# Designing a minibinder against a bacterial TusA family sulfurtransferase

Target sequence: MSAPDRPGVTRRLDTRGSYCPRPVIDTDKAMRELAAGEVLEVLADDIGVKLDLPAWCRAHRQRLLAVEEEGRLIRVLIMKVGDSP

Starting minibinder: GSEELRLSEREMREIIREREEEIRFYEENKSPEEIREYFGKEFGFDDDETDEFVDVQMKTDRYIIEELRRRLRELQ

Co-folded model of the target and the binder:
Amino acid sequence: MSAPDRPGVTRRLDTRGSYCPRPVIDTDKAMRELAAGEVLEVLADDIGVKLDLPAWCRAHRQRLLAVEEEGRLIRVLIMKVGDSP
Amino acid sequence: GSEELRLSEREMREIIREREEEIRFYEENKSPEEIREYFGKEFGFDDDETDEFVDVQMKTDRYIIEELRRRLRELQ
């Protein structure tokens, strides 16, 4: 399914209460299930996620849309980029 | 507004320690077979998924350690 120019959140993944490597593992699994243009929202409270998920996006060539913090809550938005046409 | 990354010196040192321990776990304390069994039981990964994830995660850990050590040096 092709995403519009203005993507909304397609799937939300709540990893609060877990820590490295589980939030990254869960993100990897969720992203494998998304189609190009879809957006994953990851909720976390493990501070390492602020480093892990941007690095994950770089390693897997996915698009990091945002990293937001409010108190202990970390919200990361990742857009799925197609692997092949 | 949203900000990228803010970490205290204490938080940076703790992350480094945690990542060094993770790398030691994969390199020094477990065979590839033991790691695959653990990931299969805990996360449902098959062997290829495990090998790929661990390779990427170890590279990520090394990158993070290097970056945080650089930041700690800049605090002097």

All structures and outcomes here came from computation, and none was measured by experiment.

## The binder's loops and their neighbors

Round 1 combined R19M, F45W and Q57H, which, per the model, probably impaired recognition of the target severely. In the starting design, binder R19 formed a salt bridge with target D52, and binder F45 lay against target I25 and K29. Methionine cannot replace that charge pair, but the variant could not be placed reliably, so the damage could not be traced to one swap.

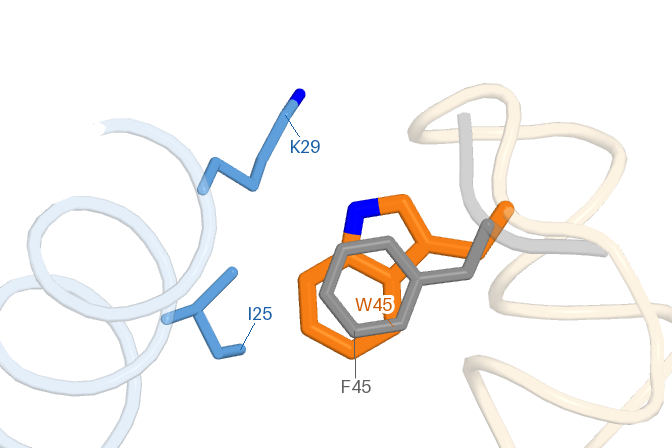
F45W, overlaid on the earlier pose near target I25 and K29, with the old side chain gray, the new one orange and target residues blue. In every panel, a dashed line is a polar contact in that particular model; the text follows the consensus of the predictions, so the two can differ.

Round 2 tried L5D, E22L and F45Q on the starting design, and the predicted effect on binding was unfavorable. Binder L5 had rested on target K50 and L51. Its polar replacement found no lasting partner, nor did Q45 or L22, and the binder moved. Giving up two hydrophobic contacts plausibly outweighed a new salt bridge from binder E3 to target K50.

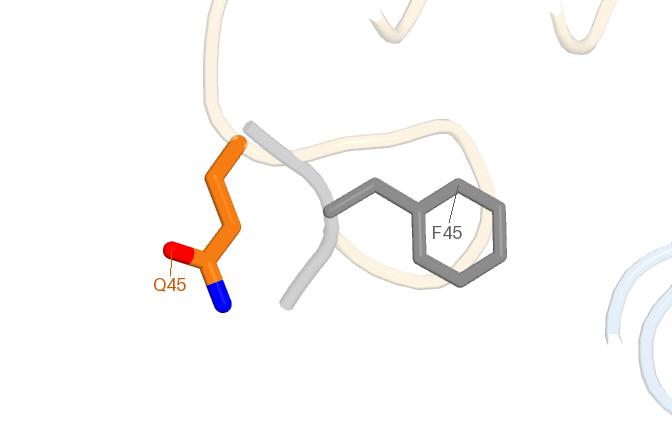
F45Q, with the old binder overlaid on the new pose and no target residue near enough to draw.

Round 3 paired Y38F with F53M, a probable impairment of binding. Binder F53 had covered target P21, V24 and I25, while binder Y38 had no regular contact. The variant's placement was too uncertain to explain the loss, and the starting design remained the incumbent.

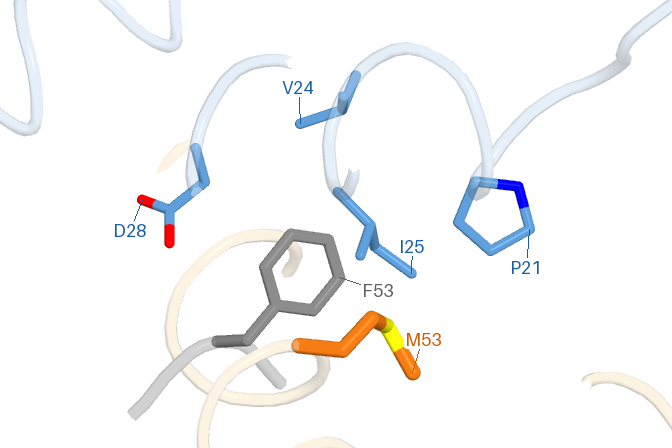
F53M beside target P21, V24, I25 and D28.

## Helix 3 along the target's helices

In round 4, with S31H, Q57L and T60V, predicted affinity increased greatly. Binder Q57 had only grazed the target, whereas L57 settled against target P21 and V24, nonpolar residues that suit a leucine. Binder T60 had touched target A55; V60, with a methyl in place of the hydroxyl, met target D52 and W56. Binder H31 made no lasting contact. The binder also repositioned, bringing its V56 to target D28 and its Y63 to target A55. Better hydrophobic burial was the likely reason, though no swap was isolated. This variant became the incumbent.

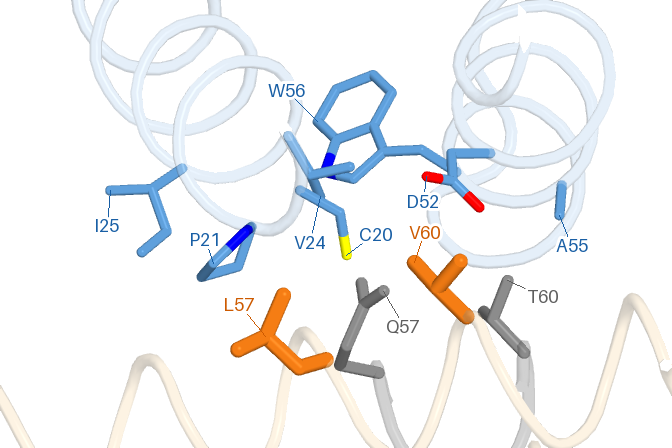
T60V and Q57L among target C20, P21, V24, I25, D52, A55 and W56.

Following F53Y, V56Y and I64E in round 5, the modelled complex showed greatly impaired binding. Binder F53 had spanned target I25, D28, K29 and R32, but in a displaced pose Y53 reached only P21 and I25. Binder Y56 lost hold of target D28, and E64 hardly met the L51, D52 and A55 patch that I64 had covered. Extra bulk and a carboxylate near an acidic residue may both have hurt.

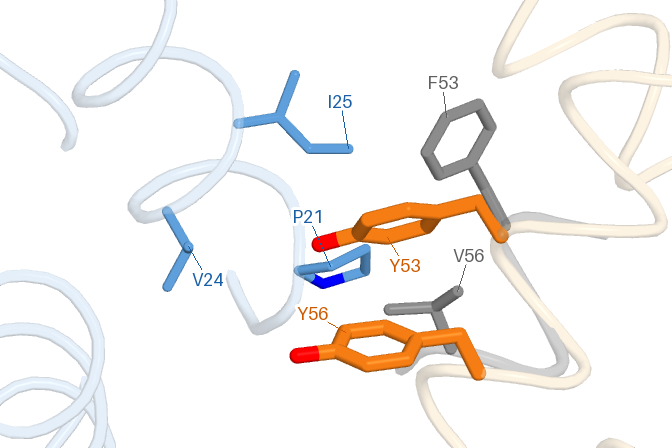
F53Y and V56Y near target P21, V24 and I25, with the old binder overlaid on the new pose.

Round 6 brought E42I, E52L and Y63L, which the model suggested weakened recognition. Binder L63 kept the tyrosine's partners, target A55, R58 and A59, and position 42 still only brushed target R22. The clearest loss was the salt bridge from binder E52 to target R32, for which leucine offered no substitute.

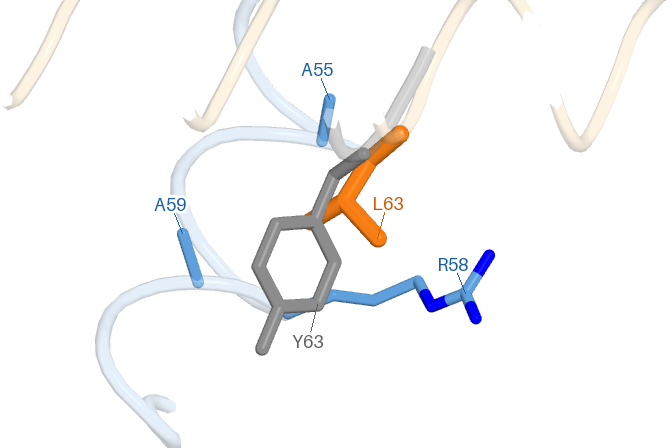
Y63L beside target A55, R58 and A59.

For round 7, with F53D, Y63F and I64Y, the computed effect on binding was strongly unfavorable. Binder D53 gained a salt bridge with target K29 but gave up D28 and R32. Binder Y64 lost target A55, while F63 kept its partners. An exposed charge pair was probably poor compensation for the surface a phenyl ring had buried.

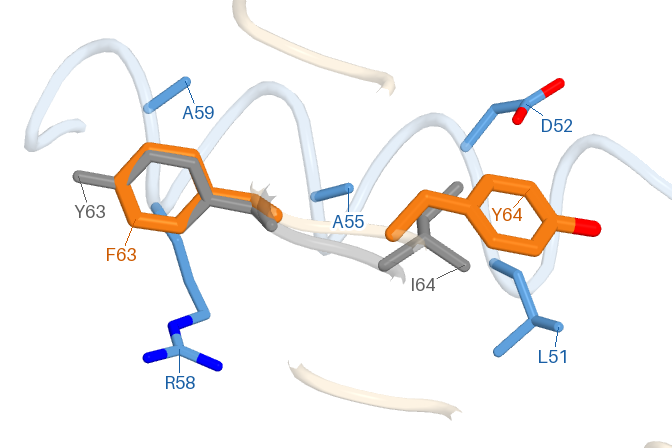
Y63F and I64Y near target L51, D52, A55, R58 and A59.

Round 8, F45L with I64G, was a probable setback for binding. Binder L45 kept target K29 but lost I25, and G64 scarcely reached target L51 and A55. Glycine has no side chain to bury and tends to destabilize helices. New contacts, including a salt bridge from binder E66 to target R58, apparently did not make up the difference.

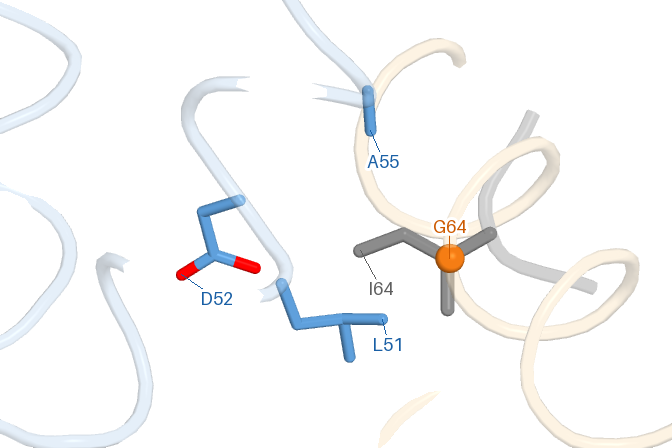
I64G opposite target L51, D52 and A55.

## Helices 1 and 3 across the site

In round 9, with I15L and F53V, predicted affinity was about maintained, and the round 4 design stayed the incumbent. Binder L15 loosened its contact with target L51, and V53 kept only target I25 of the ring's partners. This suggested that a nonpolar contact with I25 mattered more than aromaticity at binder position 53.

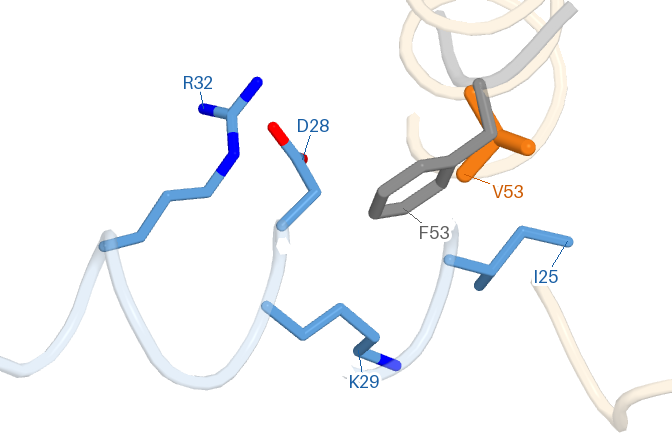
F53V near target I25, D28, K29 and R32.

Following E42D, L57I and Y63F in round 10, modelled binding was essentially unchanged, and the swaps were not kept. Binder I57 held target P21 but not V24, F63 held target R58 and A59 but not A55, and D42 lost a marginal touch on target R22. These conservative changes apparently preserved enough of the fit.

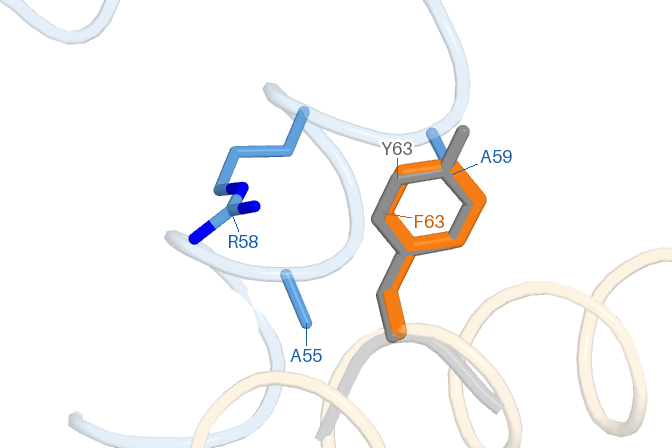
Y63F beside target A55, R58 and A59.

Round 11 introduced R19F, E42S and V56L, which, per the model, probably damaged recognition badly. Binder V56 had rested against target D28, and E42 had been peripheral. As in round 1, removing the arginine that paired with target D52 coincided with no dependable placement. The repetition implicated that salt bridge without proving its role.

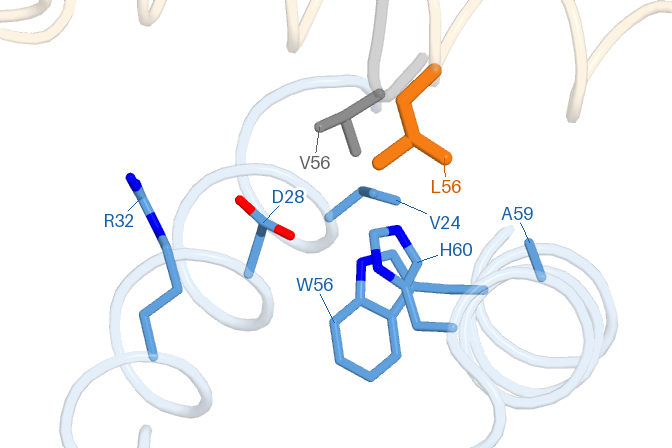
V56L amid target V24, D28, R32, W56, A59 and H60.

## The target's D28 and L51 patches

Round 12 combined E52H, F53M and Y63H, and the predicted effect on binding was favorable. Binder H52 traded the salt bridge with target R32 for a hydrogen bond to target D28, while still leaning on R32. Unlike the leucine of round 6, histidine could engage this polar surface. Binder M53 covered target I25, D28 and K29, H63 retained the tyrosine's partners, and V56 gained target H60. F53M had accompanied a loss in round 3, but with a different companion and background. All three swaps entered the new incumbent.

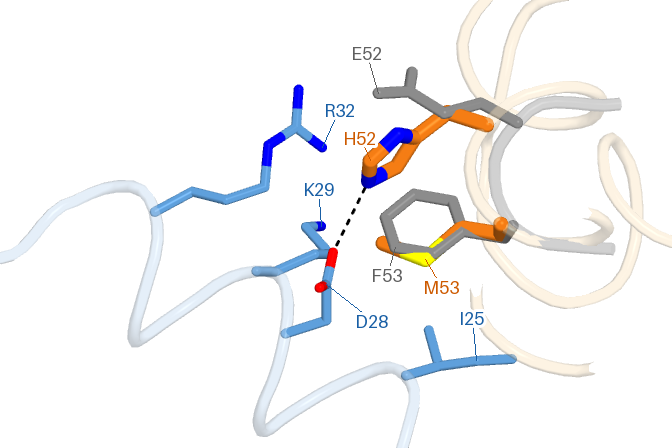
F53M and E52H beside target I25, D28, K29 and R32.

Round 13, with L5F, V60L and I64T, was a probable large impairment of binding. Binder F5 left target I47, K50 and L51 for V67. Binder L60 exchanged target D52 for A55 while keeping W56, and T64 retained only target L51. Binder H52 also lost its hydrogen bond, so the larger side chains may have disturbed the fit some distance away.

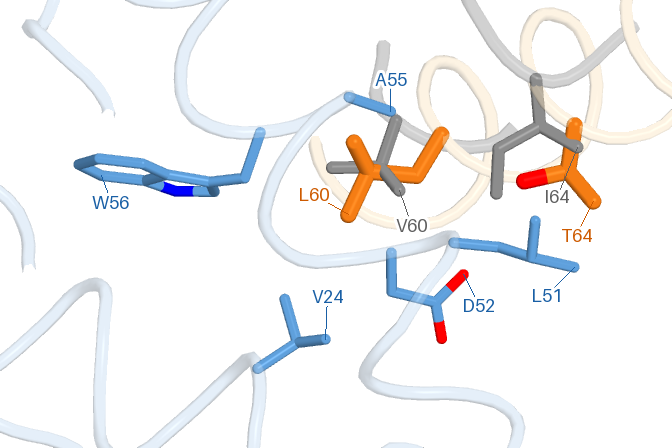
V60L and I64T near target V24, L51, D52, A55 and W56.

In round 14, with F45L and I64V, predicted affinity increased, and this variant became the incumbent. The contacts did not explain the gain: binder L45 lost target I25 and only skimmed K29, while V64 kept just target L51. Since F45L also appeared in round 8, glycine was the likelier liability there, although the backgrounds differed.

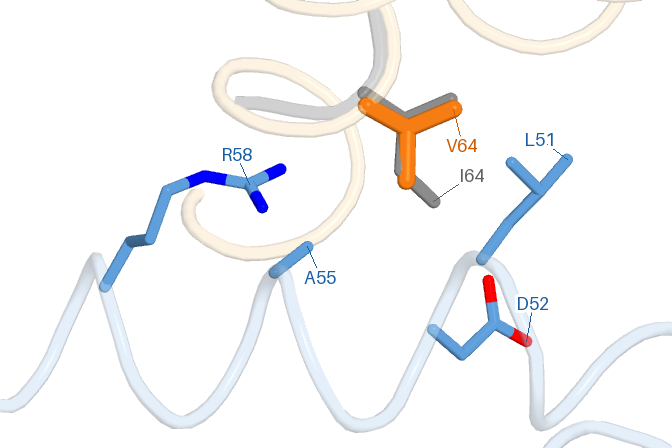
I64V beside target L51, D52, A55 and R58.

## The target's D52 and R22 surroundings

Following E49T, V56L and V60D in round 15, modelled binding was greatly impaired. Binder V60 had nestled against target D52 and W56, whereas D60 put a negative charge beside D52, a likely source of repulsion. Binder L56 kept target H60 but lost D28, and T49 merely grazed target R32. The binder moved, and its H52 lost the hydrogen bond to target D28.

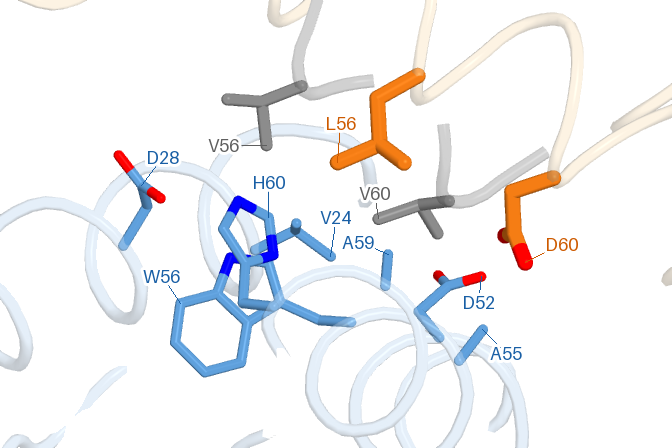
V60D and V56L among target V24, D28, D52, A55, W56, A59 and H60.

Round 16 tried E3N, E42N and F43Y, which, per the model, probably left recognition intact; they were not carried forward. Binder Y43 covered target P21, R22 and I25 as phenylalanine had. Binder N42 preserved a hydrogen bond to target R22 that involved the backbone, plausibly explaining the tolerance. Binder N3 loosened a contact with target V67 at little apparent cost.

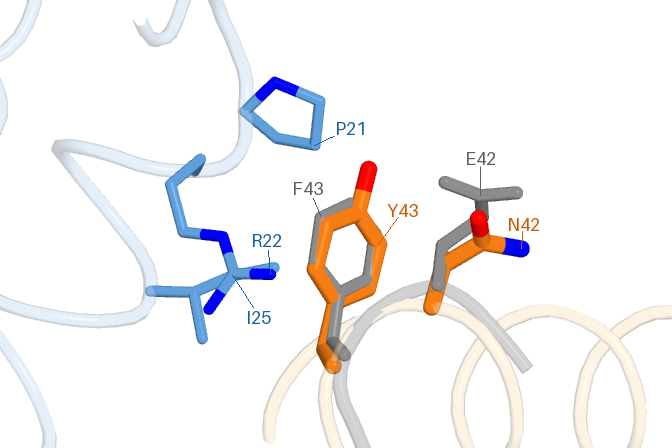
F43Y and E42N beside target P21, R22 and I25.

For round 17, with F43Q and V60H, the computed effect on binding was strongly unfavorable. The swaps removed the binder's ring from target P21, R22 and I25 and put a larger, polar side chain where valine had met target D52 and W56. Either could have been disruptive, but the model found no trustworthy arrangement.

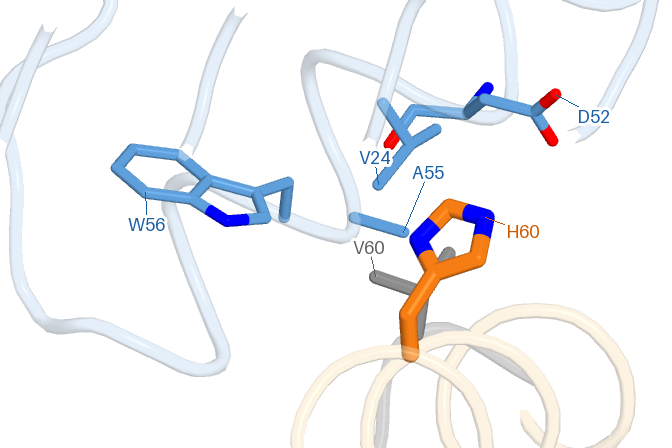
V60H near target V24, D52, A55 and W56.

## What this target wants from a binder

The round 14 design was the best overall. It carried S31H, F45L, E52H, F53M, Q57L, T60V, Y63H and I64V, had a confidently modelled interface, and was predicted to bind far better than the start.

Final minibinder: GSEELRLSEREMREIIREREEEIRFYEENKHPEEIREYFGKEFGLDDDETDHMVDVLMKVDRHVIEELRRRLRELQ

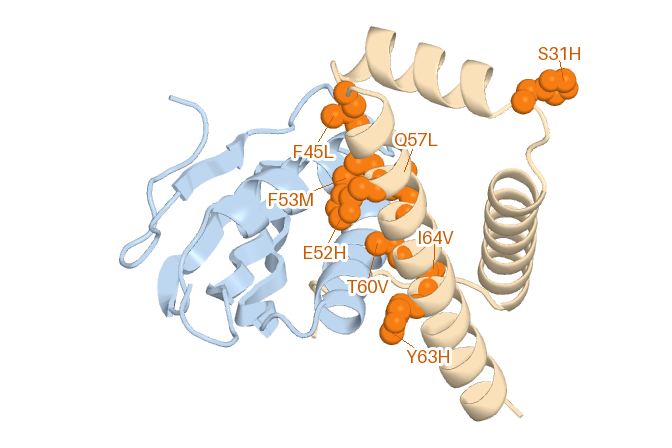
The final complex, with the target pale blue, the binder pale orange and side chains that differ from the start as orange spheres.

Because swaps always came in groups, each preference is an inference. The predictions favored a nonpolar face on binder helix 3: methionine, phenylalanine or valine at 53 against target I25, leucine or isoleucine at 57 against target P21, valines at 56 and 60 near target D28 and W56 respectively, and valine or isoleucine at 64 against target L51. They also favored binder L5 on target I47, K50 and L51, an aromatic ring at binder 43 over target P21, R22 and I25, and another at binder 63 beside target R58 and A59.

Among polar contacts, the predictions favored binder R19 paired with target D52, and binder H52 hydrogen bonded to target D28. They argued against replacing R19 with a hydrophobic residue, enlarging binder 56 or 60, placing acids at binder 53, 60 or 64, and using glycine, threonine or tyrosine at 64.